# A minibinder against an AsnC-type helix-turn-helix protein

The surface covered by this binder consisted of a target helix, the exposed edge of a neighbouring β-strand and the loop beyond it. It offered hydrophobic patches, charged side chains and backbone groups free for strand pairing. The target was an HTH AsnC-type domain-containing protein from Alphaproteobacteria. All structures and outcomes here came from computation, and none was measured at the bench.

Target sequence: MEQDTNDIRRKRRSDHGIDDTDRKLLALLTEDSAQSYAELSKKVHLSAPAVHERVKRLKASQVISRNTVTLDGPKLGRPFLAFVHVNLTGLGERDKFVQLAEHSDVEEVHSVAGDSCLLIKVRCTDAAALEDFLARTRELGEVTTTRSYVVLNTYLERGVQAILD

Starting binder, 85 residues: MSEYEKQLEELRKYAEEKGSEFARLVLELAERIEDEKLREKFAEVGLELAKVFVERGTESEYELELELKMSPDIIVFEFRWRKKN

The predicted pose of the binder on its target:
Amino acid sequence: MEQDTNDIRRKRRSDHGIDDTDRKLLALLTEDSAQSYAELSKKVHLSAPAVHERVKRLKASQVISRNTVTLDGPKLGRPFLAFVHVNLTGLGERDKFVQLAEHSDVEEVHSVAGDSCLLIKVRCTDAAALEDFLARTRELGEVTTTRSYVVLNTYLERGVQAILD
Amino acid sequence: MSEYEKQLEELRKYAEEKGSEFARLVLELAERIEDEKLREKFAEVGLELAKVFVERGTESEYELELELKMSPDIIVFEFRWRKKN
């Protein structure tokens, strides 16, 4: 019995709806989504119609959740990056967390295990904008403490990766 | 005069003339940073924050804790606010 590593990977991935070719396509798209199906087809050794059908399936299944671009914060006048730990006295209403997420400087809001309830990624214009955000957070009423971690250097920032190694 | 030296001069003014404890802490910690680029960025960010805290009169709202955790190239710059009793 010949154990074909590529064949085994395809069977294992197809049981989860995503095979190795799908992952290769996703990796290429996350690197540069402007590639044509013709360009992608050459790299994954499929016809362009077959690539199109795979991408359509990946979008329909929400593996490709949306099409967006990434932006450079400093070039857009948002060079000030911070992570804010927020402690709350109770669980709070979900509506209050949604209000935090609606602030345009907020990029991420997470409920985390540990000493605090929320970890918030904030990218803003300057220190004054950060202080404005902190003041707004305190006005939600249930906040007892905040800790702000100001980023001095970003060594790596990227999204979810398609390849599992 | 380097940008770092200009930042230090402004930080000293905020510490000495405006009584900013935050600015004083930034000055003390900056000297311990060996990496020149990180030291300059630390002073820059620290000065921006000191200016805001002084101009808005909000420094007393913060429990000030500036911490340098030096592993080869990592500096943690944090400050904390706590609701007053």

At the outset, the binder's third helix lay against target F80, A127, A128, E131 and L152. Its second strand paired with the target strand, binder F77 opposite V150 and binder F79 opposite S148. Each design was built on the best one so far, called the parent sequence, and compared with it. Edits are always in the binder.

## The third helix and the binder's tail

The first design combined E48K, in the third helix, with K83R, in the tail after the second strand, and predicted binding was essentially unchanged. Position 48 only grazed target F80 and A127 with either charge. Binder K83 had made a backbone hydrogen bond to target T144, whereas arginine bonded to the backbone of target R138 and V143. This apparently even trade was not kept.

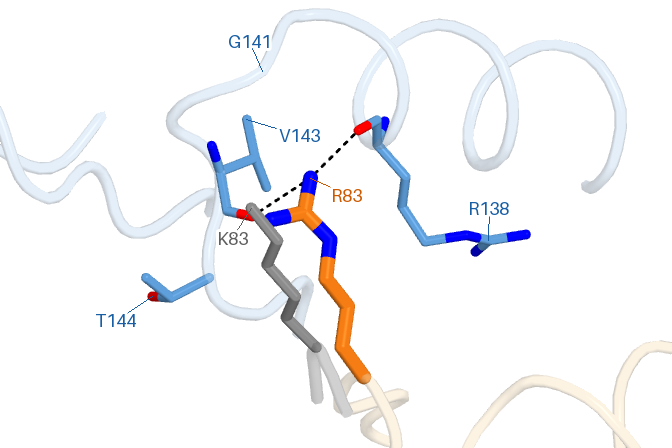
K83R beside target R138, G141, V143 and T144, with the old side chain in gray, the new one in orange and target residues in blue. Each close-up shows one of several predicted models, with close polar atoms joined by dashes; a bond that most other predictions lack is treated as absent in the text.

F53H, in the same helix, weakened the modelled interaction. The phenylalanine had rested against target E131, but with histidine the complex could not be placed reliably. A smaller, more polar ring may have supported the helix less well, though no contacts were available to confirm this.

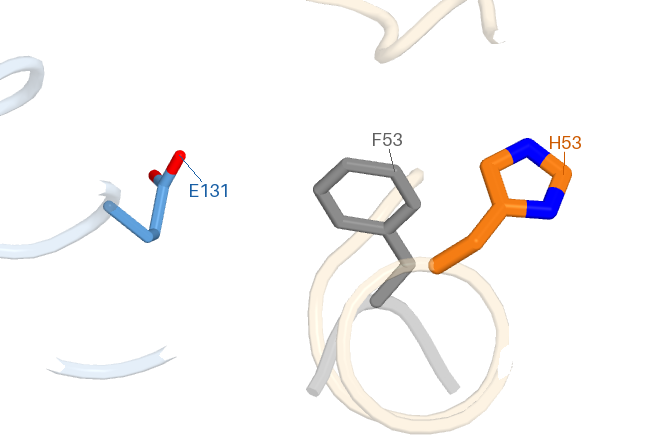
F53H and target E131.

With F42W, earlier in that helix, the design ranked lower. Binder F42 had leaned on target L152, and the tryptophan version yielded no dependable arrangement. The larger ring may have been hard to accommodate. Neither helix edit was carried forward.

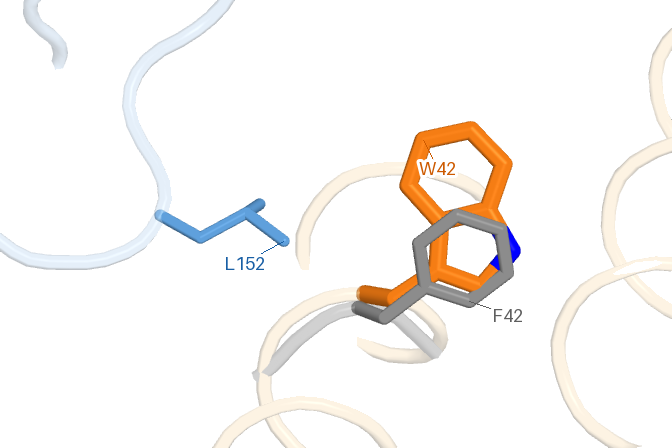
F42W and target L152.

## The second strand and its adjoining loop

F77N, in the second strand, came out behind in the prediction and was dropped. Binder F77 had paired its backbone with target V150 and laid its ring on L152. With asparagine, the binding geometry became uncertain. A short polar side chain is probably a poor match for such a hydrophobic patch.

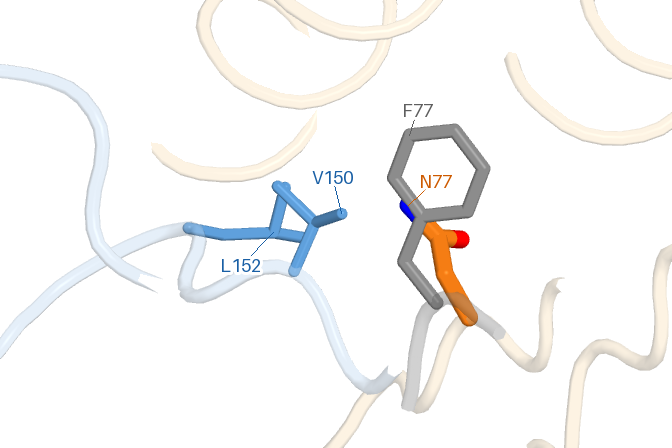
F77N with target V150 and L152.

The strand edits F77L and R80L together left the ranking about level. Binder L77 only brushed target residues 148 to 150, without the earlier backbone bond. Binder L80 still touched target R147, but no longer set one positive charge beside another. A loss at one site might have offset a gain at the other, but the pair could not establish that, and the parent sequence stayed.

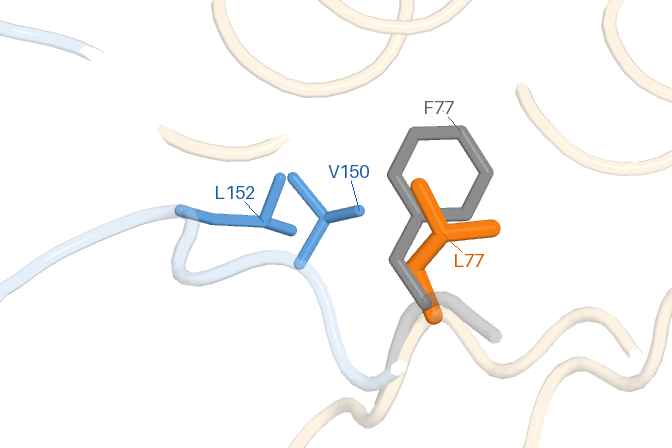
F77L with target V150 and L152.

E78D in the strand, paired with W81F just past its end, made the binder about equally likely to bind, by the model. Binder E78 had hydrogen-bonded to target Y149, while aspartate formed a salt bridge with R147. Binder F81 kept the tryptophan's contact with target R138 but lost those with T144, T145 and T146. Backbone pairing to target S148 and V150 also disappeared. The contacts did not explain why these losses cost so little, and neither edit was retained.

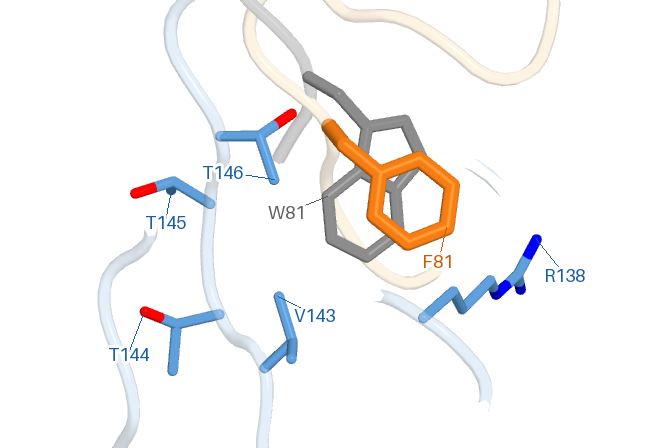
W81F with target R138 and residues V143 to T146.

Another loop design, W81L with R82L, also made no real difference to predicted binding. Binder L81 gave up the tryptophan's side-chain packing but preserved the backbone bond to target T146, and position 82 still touched T145. In this arrangement the large ring seemed dispensable. The parent sequence remained the starting binder.

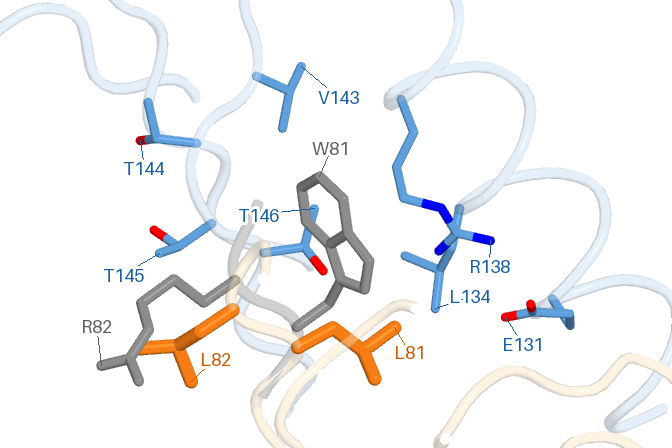
W81L and R82L with target E131, L134, R138 and residues V143 to T146.

## Loops at the rim of the interface

T58V and D73P, in two separate loops, strengthened the modelled interaction and were both carried forward. Position 58 hardly reached target E131 before or after. Binder D73 had skimmed target Y155, and proline made no persistent contact. Elsewhere, binder R80 took over from R82 against target T145, and binder K83 bonded to the backbone of target G141. Proline restricts backbone motion and might have steadied the approach to the strand, but direct contacts did not account for the gain, and neither edit could be credited alone.

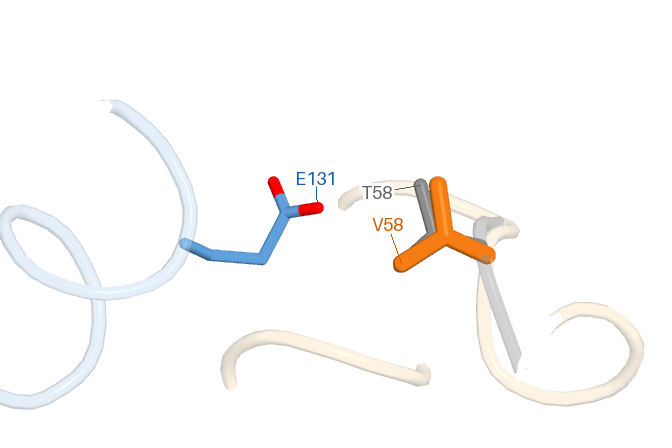
T58V and target E131.

## Along the paired strands

F79R, in the second strand, ranked higher and entered the parent sequence. The phenylalanine had packed against target L130, L134 and S148. Arginine still touched L134 and formed a salt bridge with target E131, which lost its salt bridge to binder R56. Binder E67, in the first strand, gained a salt bridge with target R147.

The backbone partner of position 79 also changed, from target S148 to T146. This was a two-residue shift in register, meaning the alignment of the paired strands. Because strand side chains alternate sides, such a shift keeps each pointing the same way while giving it new neighbours. Arginine probably suited this alignment because its long chain could lie along a hydrophobic surface and still reach an acidic partner.

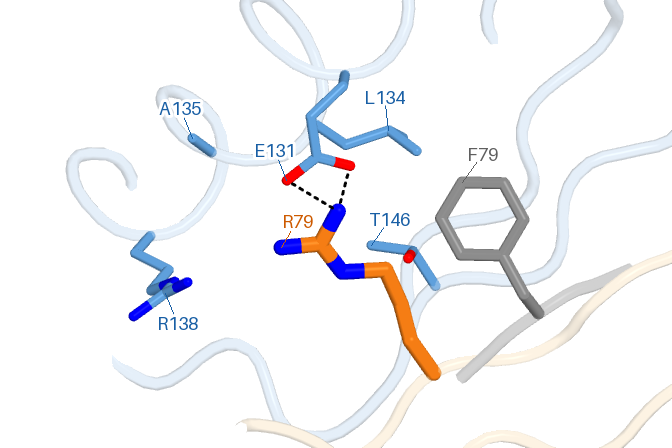
F79R with target E131, L134, A135, R138 and T146, the old binder overlaid on the new pose.

After R80H, at the next strand position, predicted binding was stronger, and the edit was kept. Both side chains rested on target T145. The clearer change was next door, where binder W81 gained packing on target L134 and A135 and a backbone bond to T144. Meanwhile, binder R79 left target L134 and binder F42 left L152. The compact histidine may have helped the strand's end settle against the target helix.

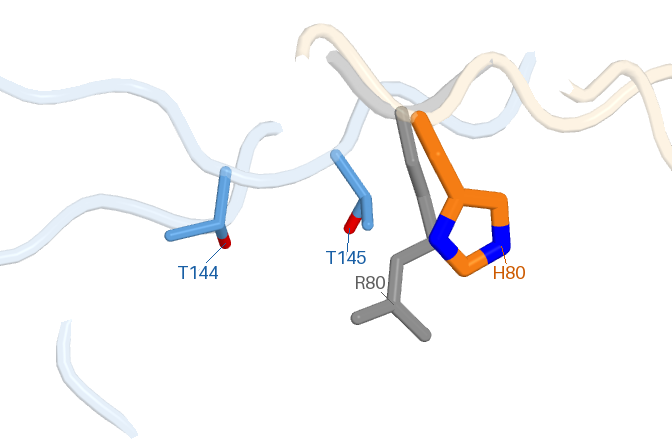
R80H with target T144 and T145.

F77L, made alone on this parent sequence, came out far behind in the prediction and was rejected. In the shifted register, binder F77 sat among target L130, L134, S148 and V150, much as F79 once had. Leucine kept the backbone bond to S148 but lost all that packing, suggesting it was too small for the site. The earlier design containing F77L had held level, but it carried another edit and started from a different alignment.

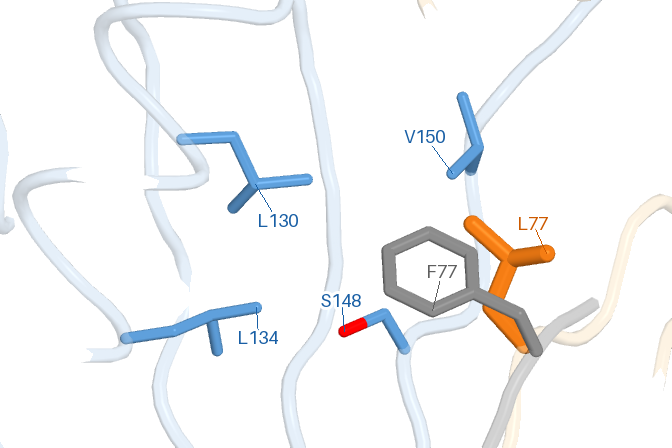
F77L with target L130, L134, S148 and V150.

The strand edit E78K made the modelled interaction much weaker. Binder E78 had by now formed a salt bridge with target R147, whereas lysine touched T145 instead. Binder W81 also lost its hold on target L134 and A135. The charge reversal was the likely cause, consistent with acidic aspartate having been tolerated in an earlier pair. Glutamate stayed.

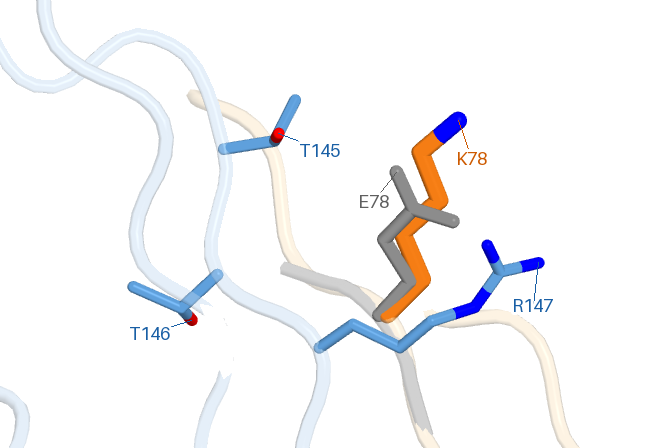
E78K with target T145, T146 and R147.

## The start of the second strand

With I74Y the design was far less likely to bind, by the model, so isoleucine was retained. Both residues made only glancing contact with target L152. Farther along, binder W81 lost its hydrogen bond to target T146 and gained contact with V143. These small changes did not explain so large a drop, although tyrosine may have disturbed the binder's own packing.

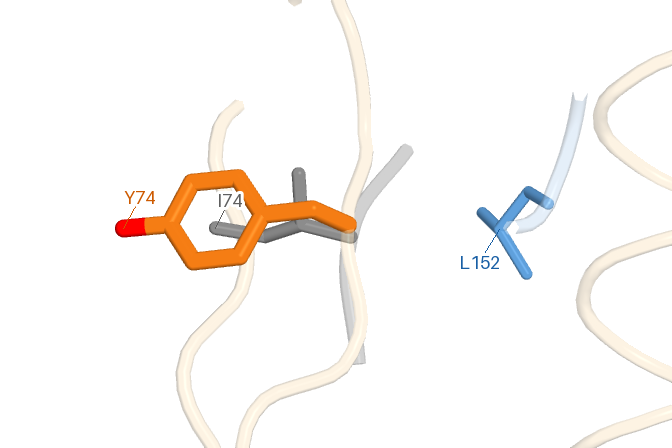
I74Y and target L152.

I75L ranked much lower and was discarded. Both isomers packed on target V150 and paired with its backbone. Binder E48 lost contact with target F80, and binder K69 came close to the similarly charged target R147. The local contacts offered little explanation, but isoleucine branches nearer the backbone and generally favors strands, so it may have held this segment in better shape.

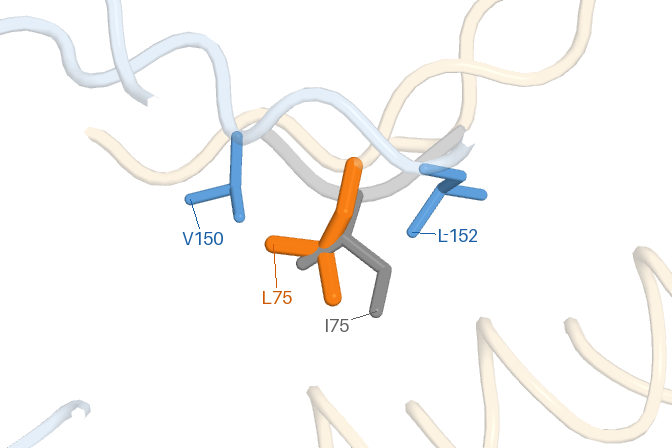
I75L with target V150 and L152.

When I75L was combined with W81F, predicted binding was far weaker than for the parent sequence, and the pair was not kept. Binder L75 retained its contacts with target V150. Binder F81 touched only target R138, losing the tryptophan's packing on L134, A135, T145 and T146 and its hydrogen bonds to T144 and T146. Since I75L alone had caused a large drop, the cost of W81F remained unresolved.

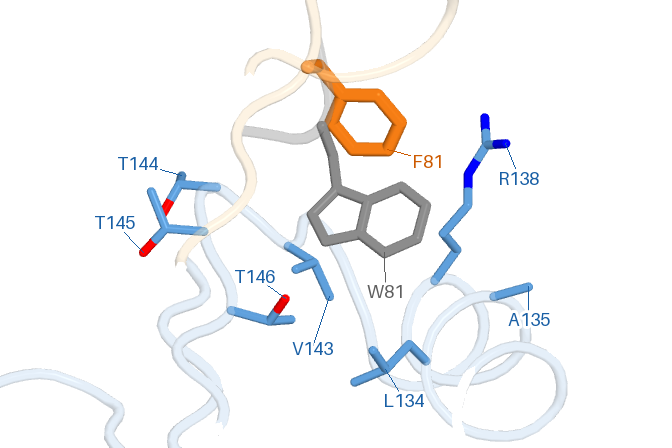
W81F with target L134, A135, R138 and residues V143 to T146.

## The whole interface

The best design carried T58V, D73P, F79R and R80H. It ranked far above the starting binder, with a confidently predicted interface.

Final binder: MSEYEKQLEELRKYAEEKGSEFARLVLELAERIEDEKLREKFAEVGLELAKVFVERGVESEYELELELKMSPPIIVFERHWRKKN

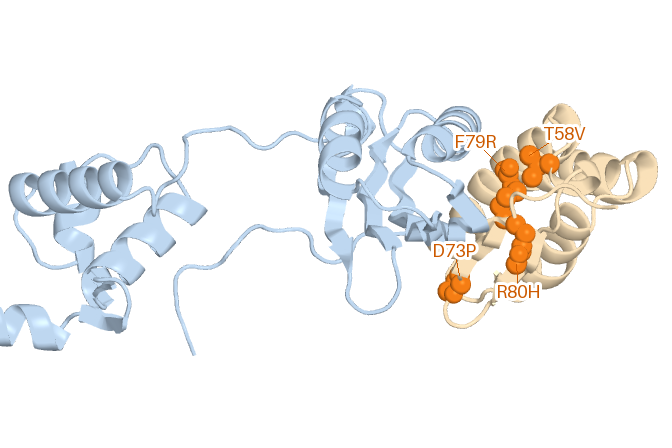
The final complex, with the target in pale blue, the binder in pale orange and side chains that differ from the start as orange spheres.

The predictions favored a binder strand paired along the target's edge, with binder I75, F77, R79 and W81 opposite target V150, S148, T146 and T144. They preferred branched isoleucine at 75, an aromatic ring at 77 against target L130 and L134, and arginine at 79 for target E131. On the strand's other face, they favored an acid at 78 beside target R147, and histidine over arginine at 80. Binder W81 made broad contacts, though its necessity was never isolated.

The third helix completed the modelled interface, with hydrophobic V45, L49 and V52 covering target F80, L152, A127 and A128, and binder R56 pairing with target D132. The edits to avoid, by these predictions, were a positive charge at 78, a smaller or polar residue at 77, leucine at 75, tyrosine at 74, histidine at 53 and tryptophan at 42.